# Shaping a minibinder against a cyanobacterial universal stress protein

A surface that mixes hydrocarbon and charge poses a double problem: a binder must cover the nonpolar groups without stripping the polar ones of water and leaving them unpaired. The site considered here, on a universal stress protein from Cyanobacteriota, is such a surface, with leucines, a methionine and aromatic rings lying among polar and charged side chains.

Target sequence: MNIWLVVANPYAYDKAMWKGISEAQQNQAKLRVVFFINNNSINDVIGELGQTGWLGSNPLHKLQNSMLDGYRALANDVLKRVKRKAKEKEVELEVQEVIERPSLEEYLFELVEEDAIKIIVAGPQLLTAKIGKLPSIAEYIEED

Starting minibinder, 91 residues: MKKFSKEEVEYYLKKAKEFLKKLQSIDDSEFTDEIISDVFNFLLDVFDGTTVGKGFKKVKLNYGVFPSKRLLKDFLIDVLKGLIKELKKRQ

Predicted structure:
Amino acid sequence: MNIWLVVANPYAYDKAMWKGISEAQQNQAKLRVVFFINNNSINDVIGELGQTGWLGSNPLHKLQNSMLDGYRALANDVLKRVKRKAKEKEVELEVQEVIERPSLEEYLFELVEEDAIKIIVAGPQLLTAKIGKLPSIAEYIEED
Amino acid sequence: MKKFSKEEVEYYLKKAKEFLKKLQSIDDSEFTDEIISDVFNFLLDVFDGTTVGKGFKKVKLNYGVFPSKRLLKDFLIDVLKGLIKELKKRQ
């Protein structure tokens, strides 16, 4: 029995985290934790700034790399904290990964195909619009 | 970038040069959140109502993702240099 916690915002995930840990504890299930980074959100920012016509490719490439590197670092900090908090409640983490994909919706439906029985989603995503359609086993947790 | 009056070009060029000089003269510890806000608010004024402005707003709201303040400062310096070059063409 596998419960997925999908976090997409490094500053707002506590409610979803505790719900995921609680659900895993109640069901004697392992917790699978993902930090989701939407590749298109950063590329959209780069495209918008590129409309200047004079911010050459070098500054924009450096911006893209800096934002992605920083996002990855924040994602890893979240995964470490969730692991620590789950351990305090004697909940075993089976998976902890950073996933970089263009669509959270498509990724969530892929999880359903892989054996997910419950998905807890912490939103909103950083730098992007809302997540689209959710699988029936997914619960979206509004933070702050 | 929308079309500016001659007075607007002179104003924005003066401000951009002032910010560039400031950013180039301070060390990383002096690059405070107040200075960051001032530079972004200036850029949002310059690009008000444009797609470029939307991009700068997203960076302003999320600059905590930069691995260091130095990388953000370097990016803003590059932006100000480019803006100054463009504004000089419009004088």

All structures and outcomes are computed, not measured, and each effect reflects how a predicted interface is rated. Every variant makes one replacement in the working design, the best binder up to that point, and is compared with it.

## The contact helices and their neighbouring loops

The first variant, Phe66→Val, alters a binder loop residue that rests on the target's Leu63 and Ser66. The prediction is a probably neutral change, and phenylalanine stays. Valine only grazes those residues and the target's Met67, which suggests that the large ring is dispensable.

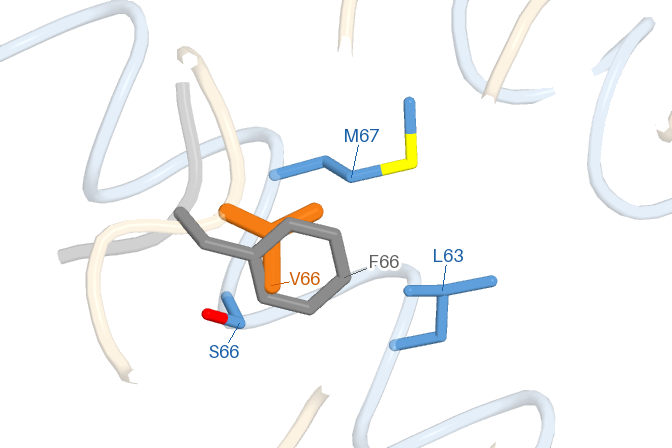
Phe66→Val, with the old side chain in gray, the new one in orange, and target Leu63, Ser66 and Met67 in blue. Here and below, any dashes link polar atoms that lie close in one sampled model; the description keeps to bonds found in a majority of the models.

Phe75→Val shrinks a helix 4 residue that also lies against target Leu63. In predicted binding, this variant is far inferior to the working design. Valine still meets the target's Leu63 and adds its Lys62, but presumably cannot fill the volume that the ring occupies.

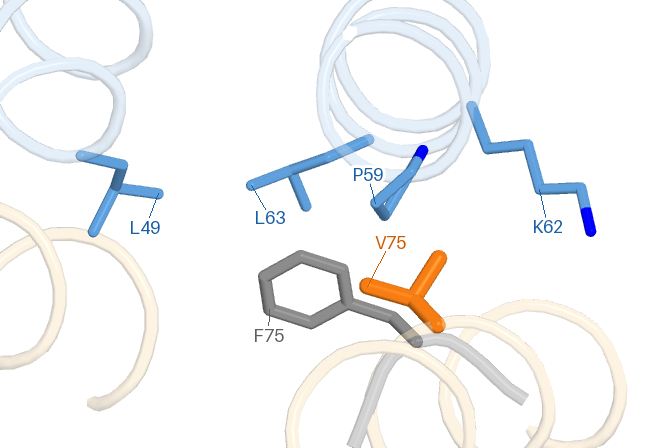
Phe75→Val beside target Leu49, Pro59, Lys62 and Leu63.

In helix 3, Val52→Gln replaces a side chain touching the target's Gln51 and Thr52. The binder is expected to bind less tightly. Glutamine keeps both partners, so the cost may come from confining a flexible, polar group where a compact hydrocarbon sits.

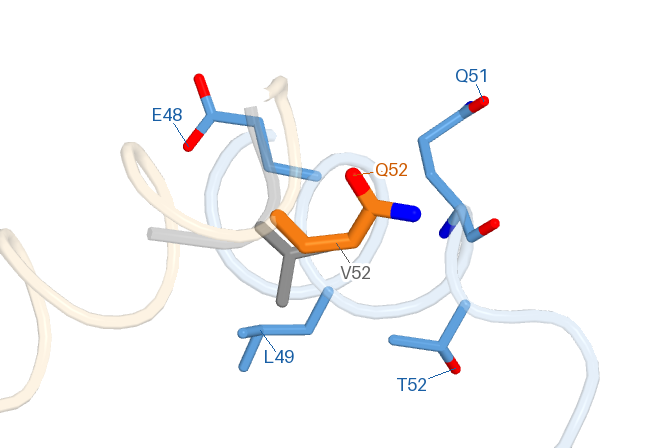
Val52→Gln beside target Glu48, Leu49, Gln51 and Thr52.

Asp78→Thr changes the helix 4 residue that leans on target Pro59. The calculations indicate that it strongly disfavors complex formation. Threonine still reaches the proline, although binder Lys58 loses its packing against target Glu48. The lost charge or threonine's poor fit to a helix could be responsible; the local contacts do not settle this.

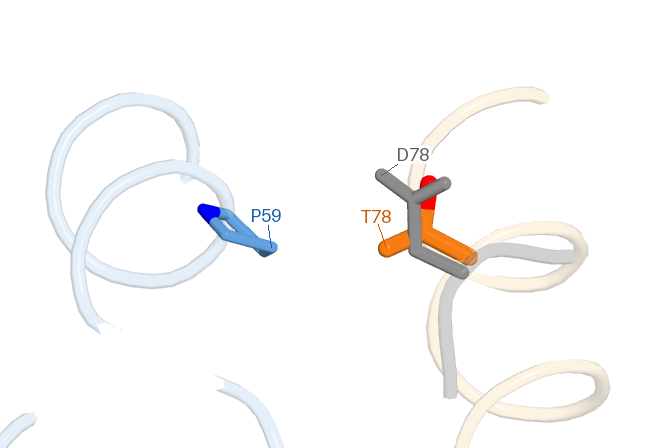
Asp78→Thr beside target Pro59.

Asp48→Lys reverses the charge of a binder loop residue with no persistent target contact. The predicted effect is stronger binding, and Lys48 enters the working design. The lysine has no steady partner either, but the interface shifts: binder Val52 and Phe56 gain target Trp54, and binder Pro67 gains target Asp69. Meanwhile, binder Phe47 and Val52 leave target Thr52, and binder Leu83 leaves the tryptophan. Long-range attraction to the site's acidic residues is a plausible cause.

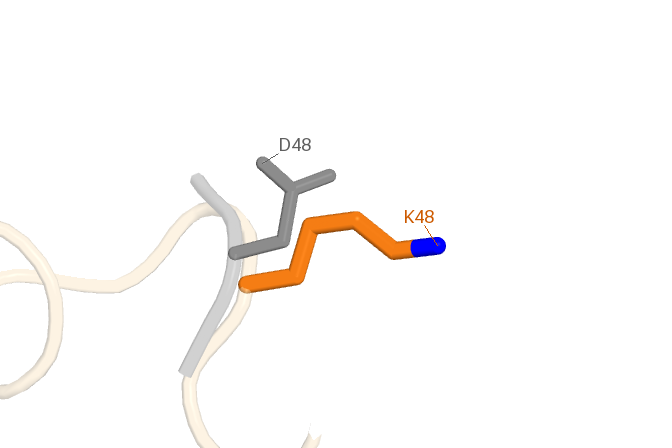
Asp48→Lys on the binder, with no target residue close enough to be drawn.

Phe66→Asn puts a small amide in place of the ring on target Leu63 and Ser66. This replacement is expected to weaken the complex. Asparagine sits against target Gly70 instead, and binder Val65 loses target Met67. Since valine is tolerated here in the starting design, polarity is a likelier problem than size.

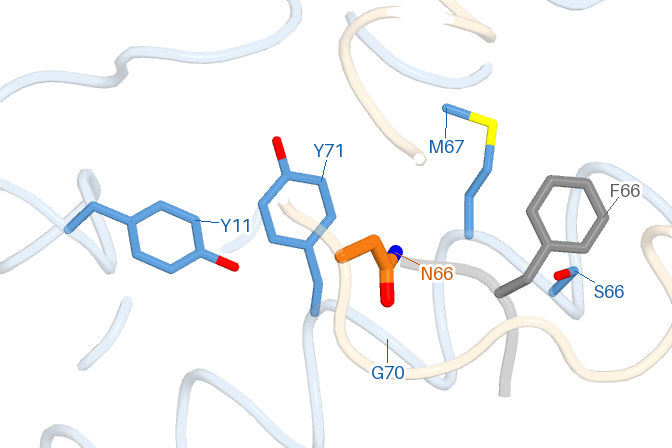
Phe66→Asn near target Ser66, Met67 and Gly70, with the old binder laid onto the new pose.

## Helix 3 at the target's Glu48, and the outlying helix 1

Gly55→Lys adds a long, cationic side chain where helix 3 just brushes the target's Val45, Glu48 and Leu49. The prediction is a much worse binder. No reliable bound arrangement emerges, possibly because there is no room for lysine, however attractive the nearby glutamate.

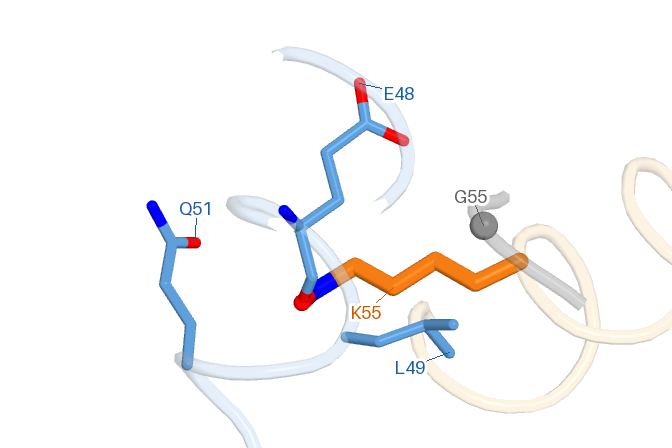
Gly55→Lys beside target Glu48, Leu49 and Gln51.

Gly55→Glu places the opposite charge at the same close approach. As modelled, it leaves the binder far inferior to the working design, again without a dependable pose. That both charges fare badly points to bulk as the likely difficulty.

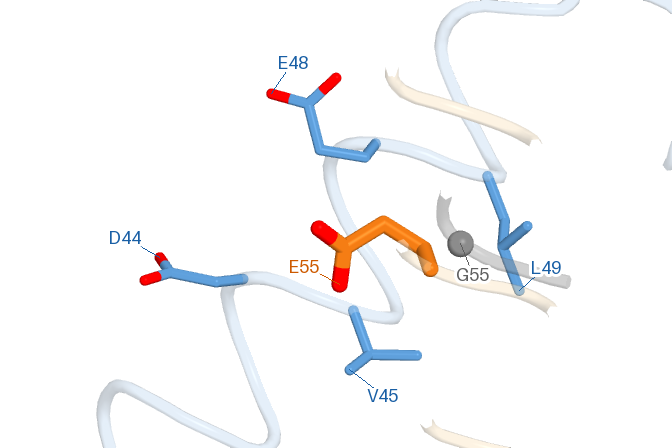
Gly55→Glu beside target Asp44, Val45, Glu48 and Leu49.

Glu10→Lys reverses a charge in helix 1, at a position without lasting target contact. The binder is expected to bind about as tightly, and glutamate is retained. Lysine finds no partner either. Added positive charge therefore seems to help only in certain locations.

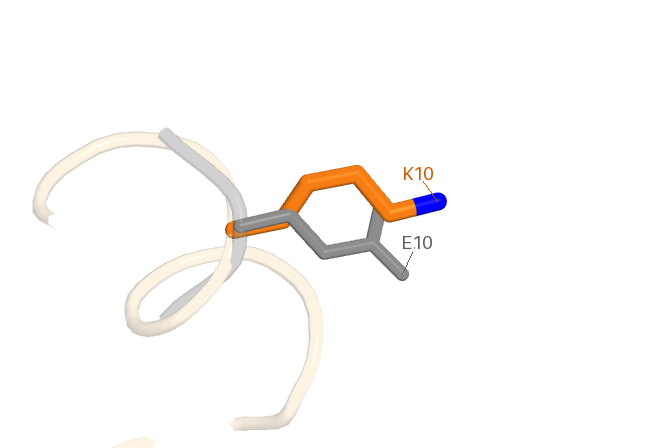
Glu10→Lys on the binder, with no target residue near enough to show.

Gly55→Asn introduces a shorter, uncharged side chain where glycine skims target Val45, Glu48 and Leu49. By calculation, it heavily disfavors the complex. Asparagine packs against these residues and hydrogen-bonds to the glutamate, but binder Thr51 loses target Gln51, and binder Val52 and Phe56 lose target Trp54. The side chain probably wedges the helix away, gaining local contacts at its neighbours' expense.

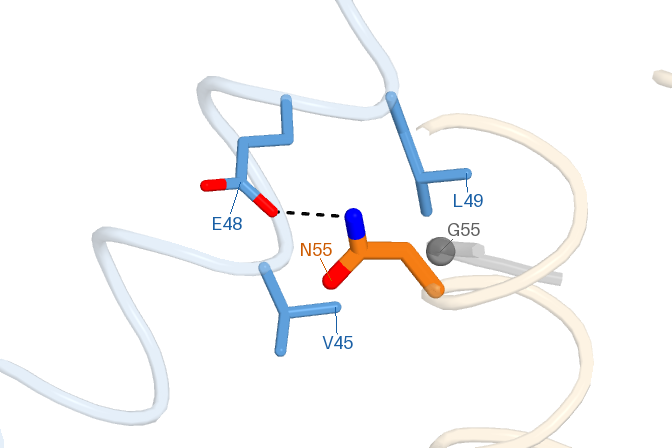
Gly55→Asn beside target Val45, Glu48 and Leu49.

One helical turn away, Thr51→Tyr enlarges a binder residue set against the target's Glu48 and Gln51. The modelled effect is much weaker binding. The variant cannot be placed on the target with confidence, so crowding by the ring remains an inference.

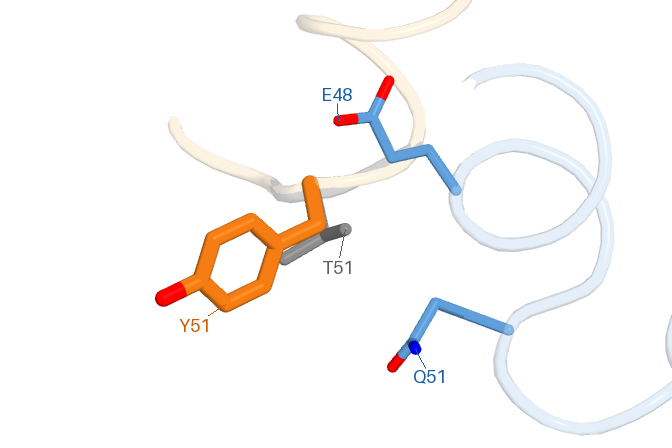
Thr51→Tyr near target Glu48 and Gln51, with the variant laid onto the earlier design's pose.

## Along the target helix from Pro59 to Gly70

Phe66→Leu exchanges the binder's ring on target Leu63 and Ser66 for an aliphatic group. It is expected to leave the complex about as stable, and is not carried forward. Leucine keeps both contacts and adds target Met67. Together with valine and asparagine, it suggests that this position needs nonpolar character more than a particular shape.

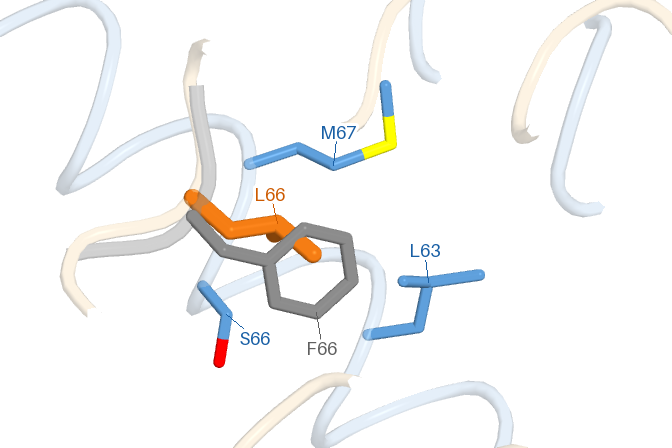
Phe66→Leu beside target Leu63, Ser66 and Met67.

Asp78→Gly removes the binder side chain that meets target Pro59. This is predicted to be a far poorer binder, and it yields no trustworthy pose. Glycine, like threonine, lacks the carboxylate and suits helices poorly, so both explanations remain open.

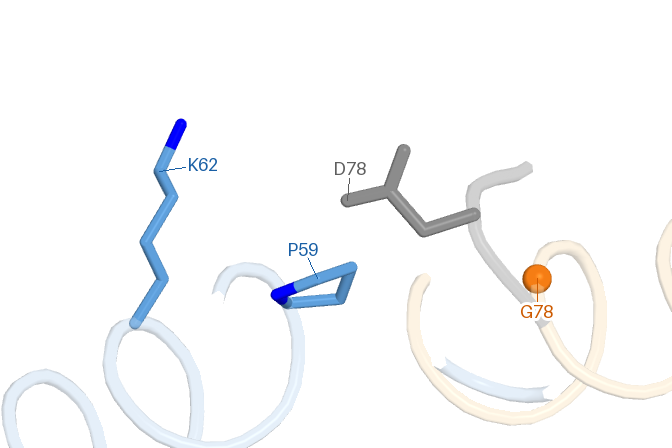
Asp78→Gly beside target Pro59 and Lys62.

Pro67→Glu alters the binder loop where it covers the target's Ser66, Asp69 and Gly70. In computed binding, the variant falls below the working design. The new carboxylate lies close to target Asp69, so repulsion is a likely cause, perhaps compounded by the loss of proline's rigidity.

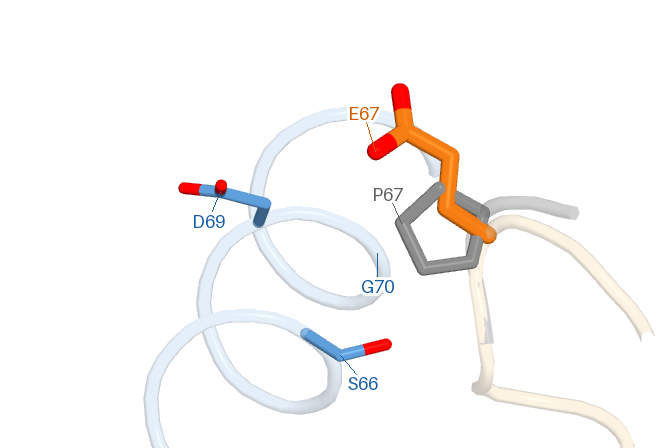
Pro67→Glu beside target Ser66, Asp69 and Gly70.

## Helix 3 between the target's loops

Asn62→Tyr puts an aromatic ring at a binder position touching target Leu127. The binder is expected to hold the target less tightly. Tyrosine reaches both Leu126 and Leu127 of the target, but binder Val52 and Phe56 part from target Trp54. Accommodating the ring may shift the helix, although the same loss accompanies the neutral Phe66→Leu and cannot be the whole explanation.

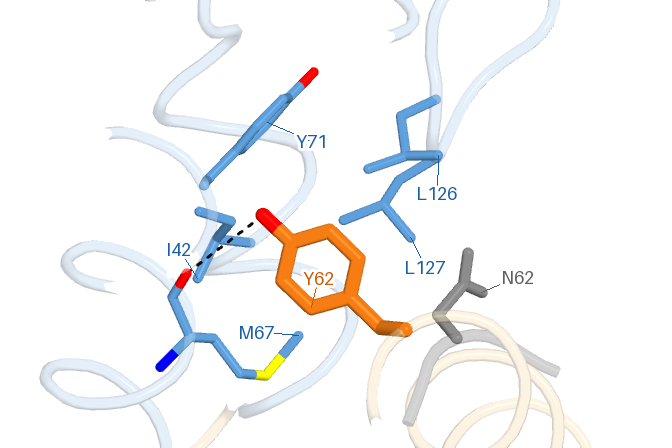
Asn62→Tyr beside target Met67, Tyr71, Leu126 and Leu127.

Val52→Glu brings a charge to a binder position that now rests on target Leu49 and Trp54. The calculations weigh strongly against complex formation. Glutamate contacts target Thr52 instead, and packing around binder Val65 rearranges. As with glutamine, a polar group appears ill suited to this hydrophobic patch, and target Glu48 may add repulsion.

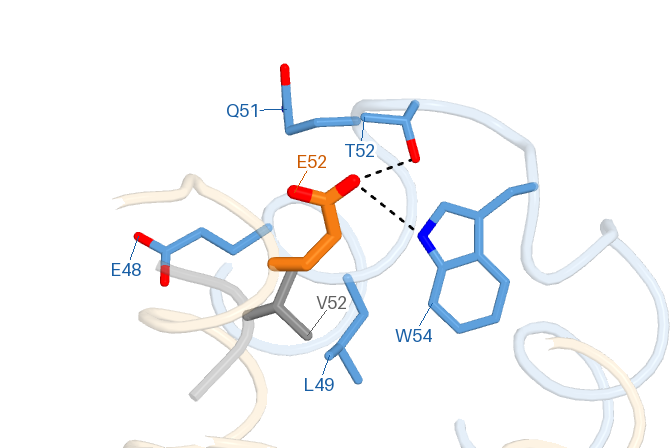
Val52→Glu beside target Glu48, Leu49, Thr52 and Trp54.

Lys54→Leu removes a positive charge from a binder residue in only glancing contact with target Glu48. Binding is predicted to become much weaker, and no well-defined complex results. So slight a contact does not explain the effect, but attraction to the glutamate could matter without close packing.

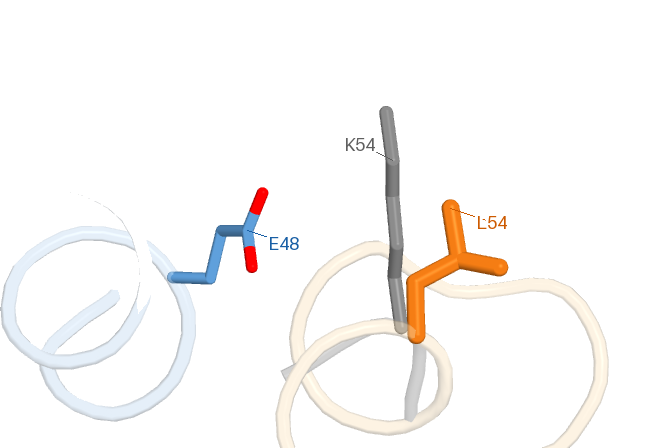
Lys54→Leu near target Glu48, with the variant laid onto the earlier design's pose.

Val65→Ile adds one carbon to a binder residue lying against the target's Met67, Gly70 and Tyr71. It is expected to strengthen the complex, and joins the working design. Isoleucine keeps target Met67, while its other partners become target Leu126 and Leu127. The longer branch probably bridges the target's helix and leucine-bearing loop more effectively.

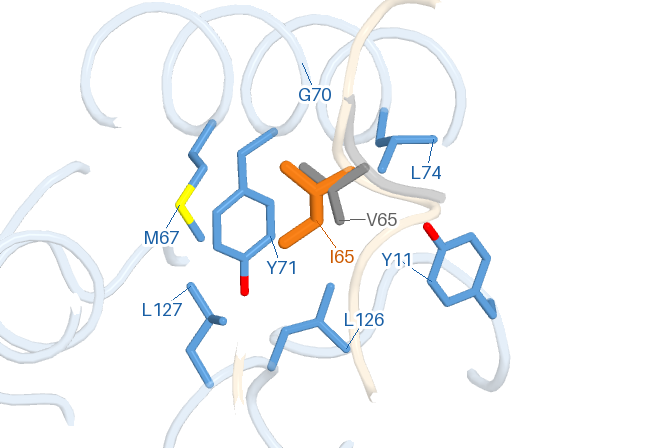
Val65→Ile among target Met67, Gly70, Tyr71, Leu126 and Leu127.

## The interface as a whole

The best design overall carries Asp48→Lys and Val65→Ile. Its interface is modelled with confidence, and it is predicted to bind far better than the starting design.

Final sequence: MKKFSKEEVEYYLKKAKEFLKKLQSIDDSEFTDEIISDVFNFLLDVFKGTTVGKGFKKVKLNYGIFPSKRLLKDFLIDVLKGLIKELKKRQ

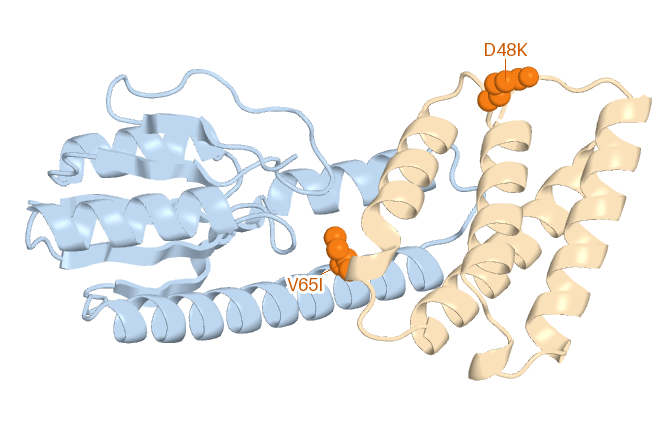
The final complex, with the target in pale blue, the binder in pale orange, and side chains that differ from the start as orange spheres.

The predictions favor a binder whose helix 3 lies close against the target's Val45, Glu48 and Leu49, with glycine at binder position 55 and a compact residue such as threonine at 51. They also favor lysine at binder positions 48 and 54. Binder Lys58 forms a salt bridge with target Glu48, though its contribution is untested.

Nonpolar side chains carry much of the rest: binder Val52 and Phe56 on target Leu49 and Trp54, the large Phe75 on target Leu63, and Ile65 between target Met67, Leu126 and Leu127. Binder position 66 accepts phenylalanine, leucine or valine, while the binder's Asn62, Pro67 and Asp78 are preferred to the alternatives tried.

On the binder, the predictions argue against added bulk at 51, 55 and 62, polar groups at 52 and 66, a small residue at 75, and an acid facing target Asp69. They favor new contacts only where the surrounding interface can accommodate them.